# Fitting an antibody Fv to a mixed polar and hydrophobic site

A surface that mixes exposed hydrophobic side chains with charges of both signs is awkward to bind. A partner must cover the nonpolar patches without stripping water from charged groups that it cannot pair. The site studied here, on a GTP-binding protein, posed this problem across helices, strands and loops. All structures and binding changes below came from computation, and none was measured in an experiment.

Target sequence: MKVIIAGSRDLKFSQLSKMFNLVNKDHNILKNTTEIVSGNARGADRFGELLAEENEIKLTIFKPDWDQYGKSAGYIRNAEMGKYADMGVILWDGISKGSLHMYNYLVRNEIPVILVTIKEDSTKTNIDVDSTYL

Starting Fv: VH: QVQLVQSGAEVKKPGASVKVSCKASGYKFRYYFMHWVRQAPGQGLEWMGYIIPGNGFTKYNEKFKGKATMTSDTSASTAYMELSSLRSDDTAVYYCARISNYSEGLGYWGQGTTVTVSS VL: DIVMTQSPSTLSASVGDRVTITCKASQSISIFLAWYQQKPGKAPKLLISDADTLESGVPSRFSGSGSGTEFTLTISSLQPDDFATYFCQQDGDITLTFGQGTKLEIK

Numbering runs sequentially along each chain and follows no antibody scheme. Binder residues carry the label VH or VL, and all others belong to the target.

In the starting model, VH F33 and VH F57 lay against W92 and its neighbors. Salt bridges joined VH R30 to D130, VH E104 to R108, and VL D91 to K97. Each mutant was compared with its parent, the best design up to that point.

## 1. VH N55Y

Predicted binding was greatly reduced by VH N55Y. The asparagine, in CDR-H2, had rested against D130, whereas the mutant could not be placed reliably on the target. A bulky ring may not have fitted beside this strand, though no trustworthy structure supported that inference. The parent was kept.

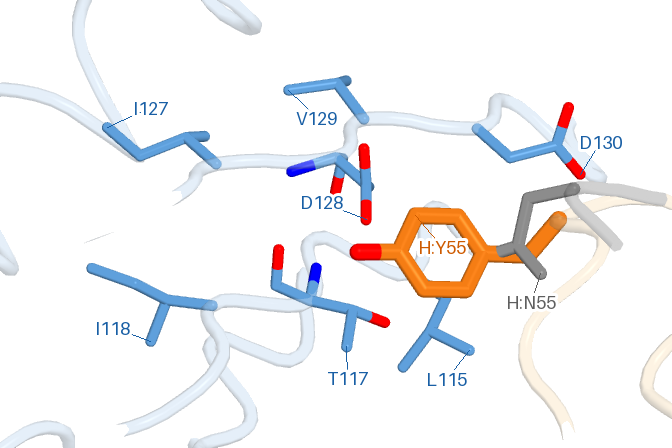
VH N55Y is overlaid on the parent's pose near T117, D128 and D130, with the old side chain gray, the new one orange and target residues blue. Here and below, any dashes link polar atoms that lie close in one sampled model; some don't hold up in repeat predictions, and the text doesn't count them.

## 2. VL G92A

VL G92A was computed to be favorable and was carried forward. Glycine and alanine at this CDR-L3 position both only grazed K97, so the contacts did not explain the gain. Alanine allows fewer backbone conformations and may have steadied the loop.

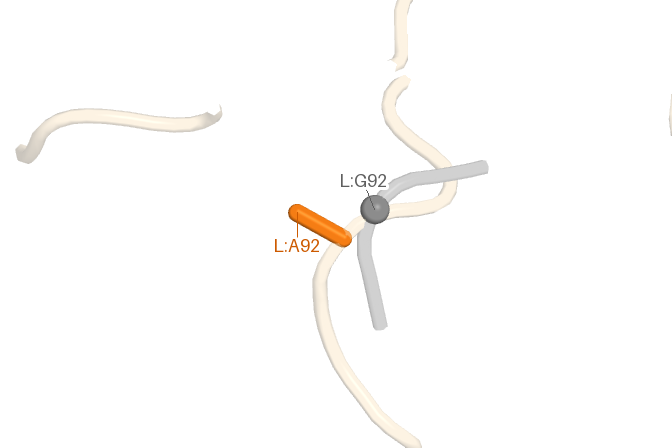
VL G92A is shown with no target residue near enough to draw.

## 3. VH Y31P, VL I94V and VL T95V

The mutant combining VH Y31P, VL I94V and VL T95V scored above the parent and replaced it. In CDR-H1, proline preserved the tyrosine's packing against V107 and T132 and its backbone hydrogen bond to Y103. In CDR-L3, VL I94 had only brushed G94, I95 and K97 in the parent, while valine settled against I95. VL position 95 made no lasting contact before or after.

Elsewhere, VH K28 now met Y133, VH I52 met W92, and VH N55 met D128. Proline's rigidity might have helped reseat the heavy chain, but no single substitution could be credited.

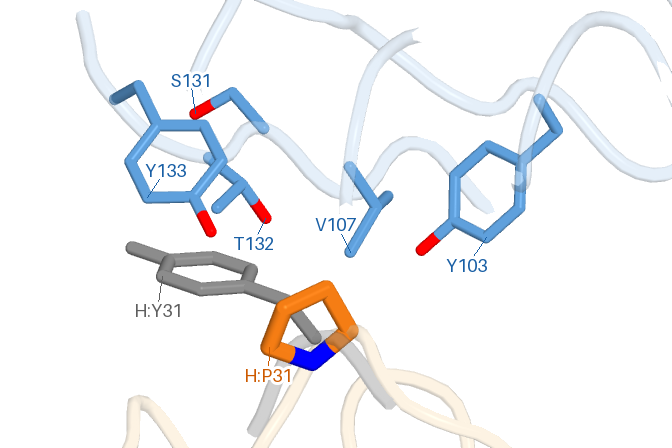
VH Y31P is shown with Y103, V107, T132 and Y133.

## 4. VH I52L

VH I52L was expected to help, and this mutant became the parent. Isoleucine in CDR-H2 had leaned on W92, whereas leucine made only glancing contact with Y103 and L115. Added packing therefore did not account for the result. Moving the branch point away from the backbone may have eased the fit while keeping the side chain nonpolar.

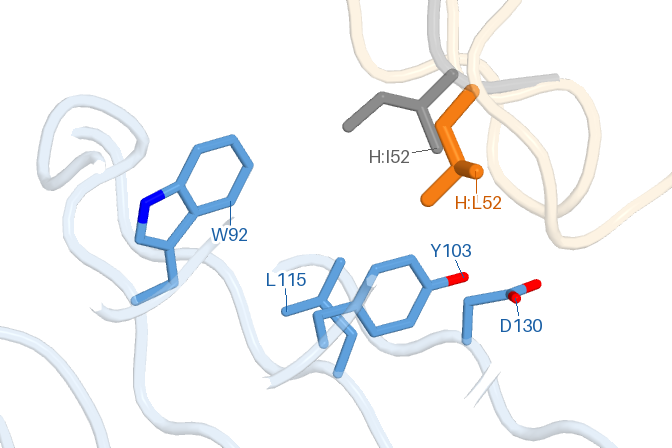
VH I52L is shown among W92, Y103, L115 and D130.

## 5. VL S30W

With VL S30W, predicted binding was essentially unchanged, so serine stayed. Both side chains lay against K71 from CDR-L1. The much larger indole found no additional partner, suggesting that bulk had little to offer here.

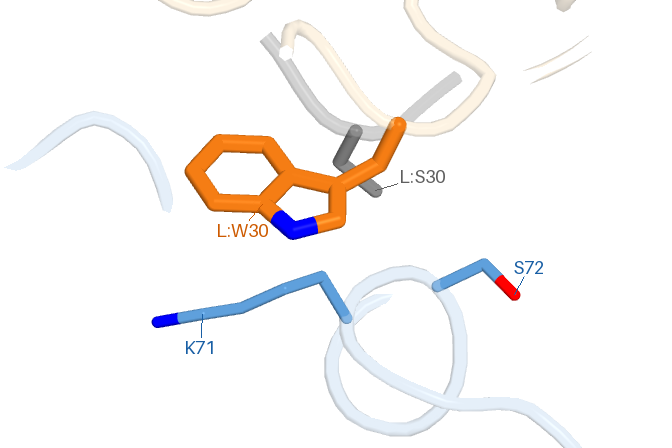
VL S30W is shown beside K71 and S72.

## 6. VH L52F

VH L52F scored below the parent and was dropped. Where leucine had skimmed Y103 and L115, phenylalanine pressed against both and against D130. More contact was thus no guarantee of a better design. The rigid ring may have crowded the site or shielded the D130 carboxylate from water.

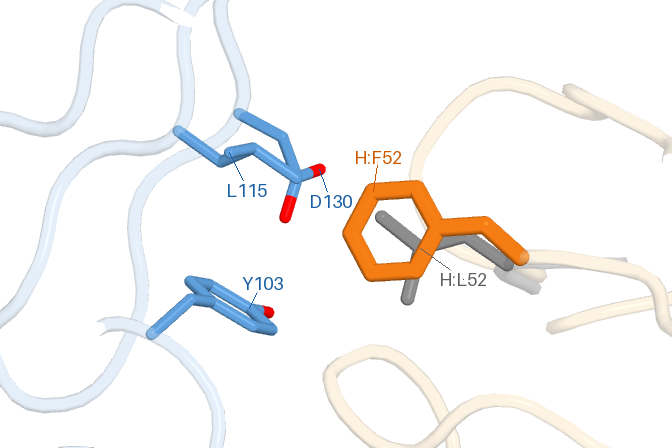
VH L52F is shown with Y103, L115 and D130.

## 7. VH L52D

VH L52D was computed to be strongly unfavorable, and leucine was retained. The mutant gave no dependable bound structure to compare with leucine's light contacts at Y103 and L115. Aspartate plausibly paid twice, by bringing a charge into nonpolar surroundings and by approaching the like charge of D130.

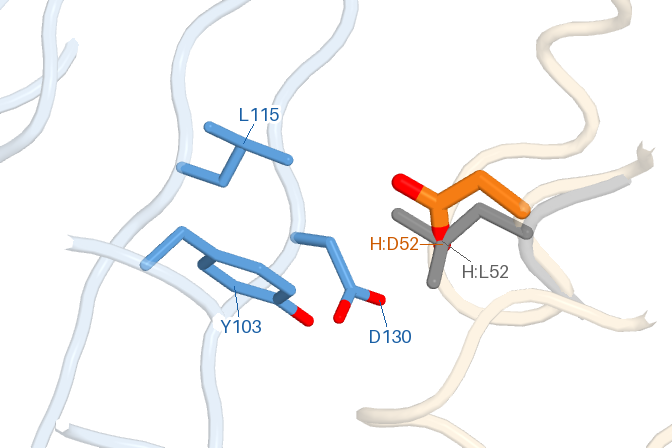
VH L52D is overlaid on the parent's pose near Y103, L115 and D130.

## 8. VL V94I

The reversion VL V94I scored about level with the parent, which was kept. Valine had packed against I95, and isoleucine reached K97 as well, to no evident benefit. Either branched side chain seemed adequate, which suggested that VL I94V had not driven the gain in mutant 3, although the background had since changed.

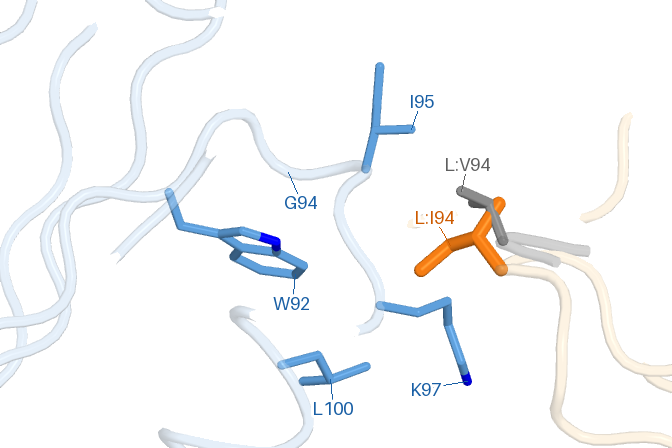
VL V94I is shown with W92, I95, K97 and L100.

## 9. VH S100W

VH S100W was expected to hurt and was not adopted. Serine and tryptophan at this CDR-H3 position each made only marginal contact with R108, while VL V94 gained packing against K97. These contacts left the loss unexplained. The loop may simply have accommodated the large ring poorly.

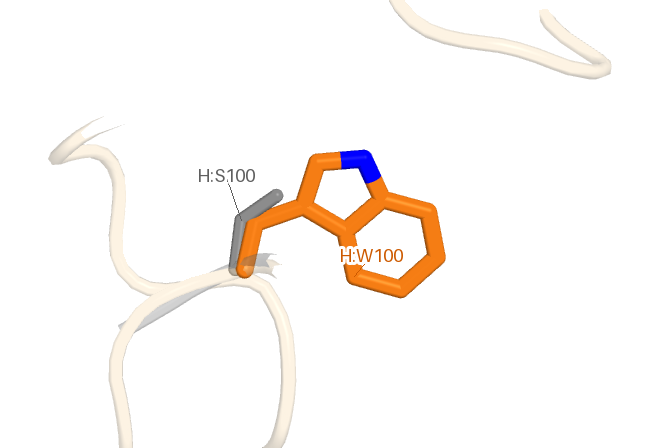
VH S100W is shown with no target residue within drawing range.

## 10. VH N55V, VH E104L and VL D91Y

Together, VH N55V, VH E104L and VL D91Y sharply reduced predicted binding, and the parent stood. Leucine at VH 104 still lay against H101 and N104, but lacked glutamate's hydrogen bond to N104 and salt bridge to R108. Tyrosine at VL 91 gave up the salt bridge to K97 and found no stable replacement. Packing at VH 55 shifted from D130 to D128, and VL I31 lost its packing against S72.

Removing the acidic partners of the target's basic residues was the likeliest cause, although the cost could not be divided among the substitutions.

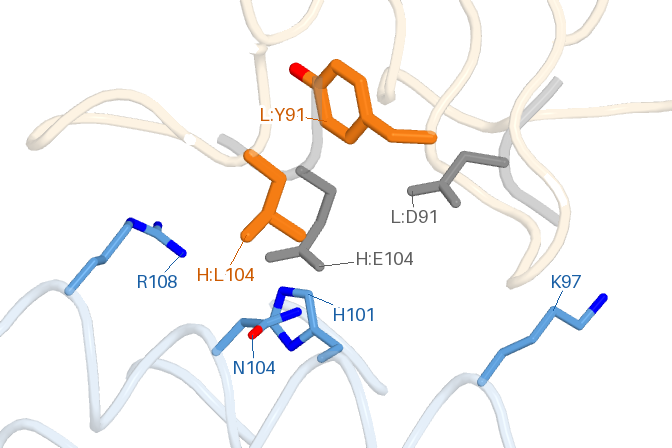
VH E104L and VL D91Y are shown with K97, H101, N104 and R108.

## 11. VL S28R, VL F32Y and VL D91R

The combination of VL S28R, VL F32Y and VL D91R was computed to be unfavorable and was discarded. VL S28 had scarcely reached K71, and arginine placed a positive charge close to that lysine. VL F32 had packed against Y75, whereas tyrosine only brushed Y75 and K71. Reversing the charge at VL 91 turned the salt bridge with K97 into a faint contact. Positive groups probably suited these lysines poorly, but the loosened aromatic packing could also have contributed.

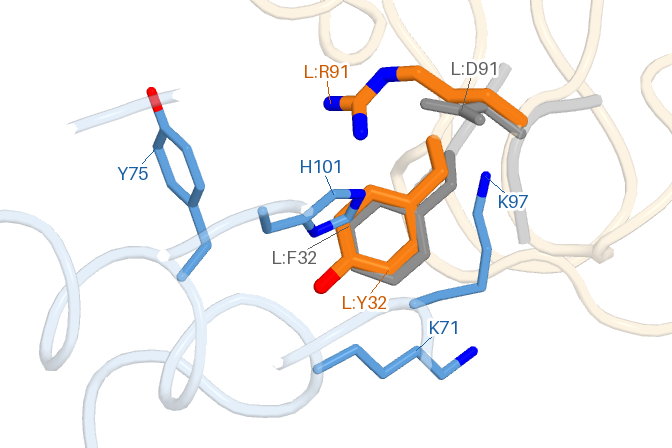
VL F32Y and VL D91R are shown with K71, Y75, K97 and H101.

## 12. VH L52N, VH S100Y and VH N101G

The mutant carrying VH L52N, VH S100Y and VH N101G scored far below the parent and was set aside. Asparagine at VH 52 grazed L115 and D130 instead of Y103 and L115. VH 100 went from a slight touch to a backbone hydrogen bond with R108, while VH 101 lost its own slight contact with that arginine.

Packing also disappeared between VH Y32 and R108, VH F33 and Y103, and VH E104 and H101. A polar residue by the hydrophobic patch, a bulky ring or a flexible glycine could each have disturbed the wider interface.

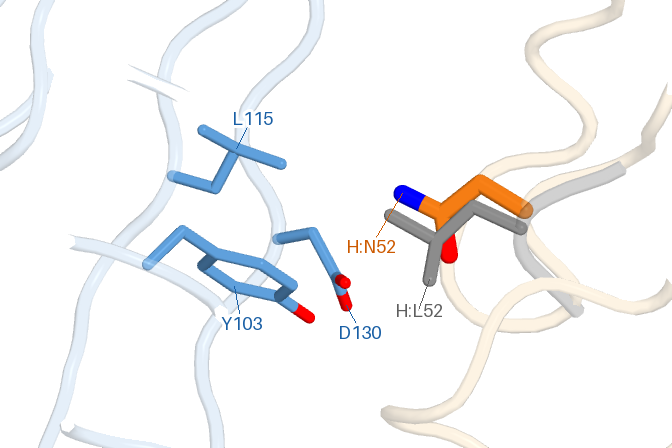
VH L52N is shown with Y103, L115 and D130.

## 13. VL I31S

VL I31S was computed to be roughly neutral, and isoleucine remained. This CDR-L1 residue exchanged packing against S72 for a hydrogen bond to it. Because a hydroxyl gives up bonds to water when it pairs with a protein, the trade may have been about even.

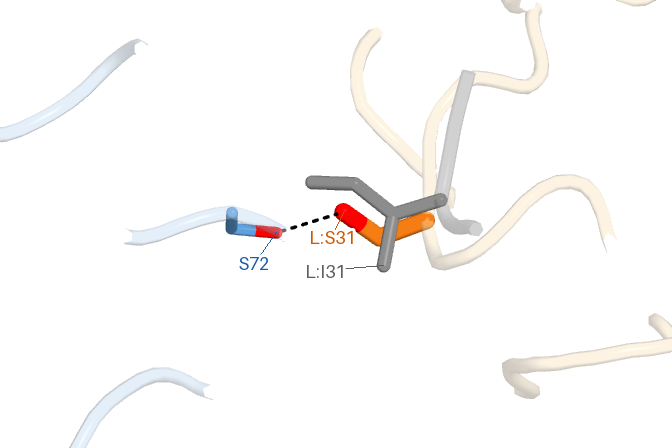
VL I31S is shown next to S72.

## 14. VH L52W

Predicted binding was reduced by VH L52W, so the parent was retained. In place of leucine's light contacts, tryptophan packed against Y103, L115, T117 and D130 and hydrogen-bonded to Y103. VH N55 gained a hydrogen bond to T117, but VH F57 lost its packing there. As with phenylalanine, the ring may have cost more by crowding its neighbors or covering D130 than its contacts returned.

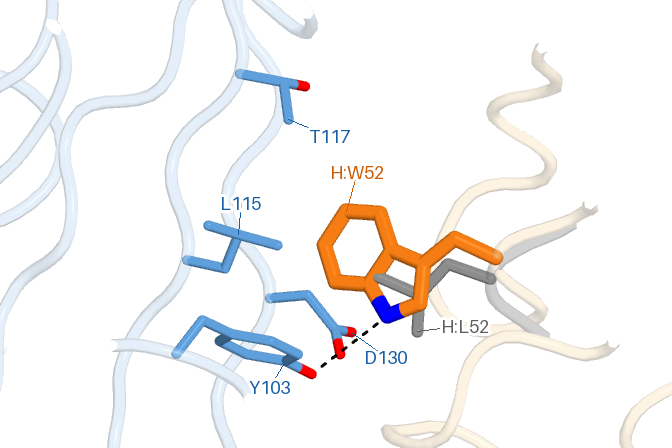
VH L52W is shown among Y103, L115, T117 and D130.

## The resulting design and what the target wants

The best design was mutant 4, which carried VH Y31P and VH I52L with VL G92A, VL I94V and VL T95V. Its predicted binding was greatly improved over the start, and its interface was modelled with confidence.

Final Fv: VH: QVQLVQSGAEVKKPGASVKVSCKASGYKFRPYFMHWVRQAPGQGLEWMGYILPGNGFTKYNEKFKGKATMTSDTSASTAYMELSSLRSDDTAVYYCARISNYSEGLGYWGQGTTVTVSS VL: DIVMTQSPSTLSASVGDRVTITCKASQSISIFLAWYQQKPGKAPKLLISDADTLESGVPSRFSGSGSGTEFTLTISSLQPDDFATYFCQQDADVVLTFGQGTKLEIK

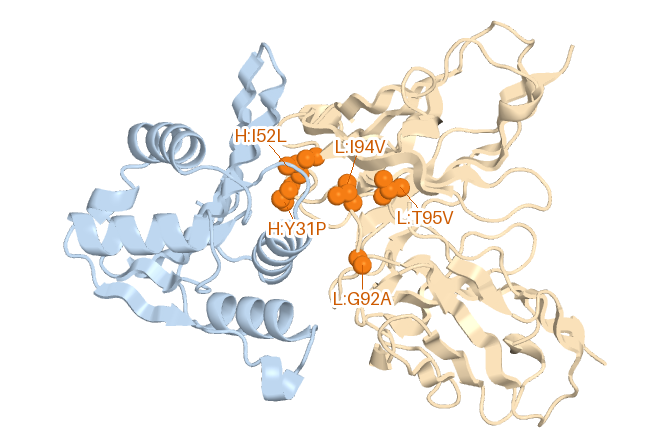
The final complex is shown with the target pale blue, the binder pale orange and side chains that differ from the start as orange spheres.

The predictions favored a nonpolar core flanked by matched charges. VH F33 and VH F57 covered the region around W92, VH P31 and VH Y32 covered V107, and VL F32 met Y75. VH R30, VH E104 and VL D91 paired with D130, R108 and K97, respectively. None of these positions was varied alone, so their roles were inferred from contacts and, for some, from combined substitutions.

Single substitutions favored alanine over glycine at VL 92 and leucine at VH 52, and showed tolerance for the alternatives tried at VL 30, VL 31 and VL 94. The predictions argued against aromatic rings at VH 52, VH 55 and VH 100, and against an acid at VH 52. Less directly, they favored keeping the acids at VH 104 and VL 91 and holding positive charge away from the target's K71 and K97.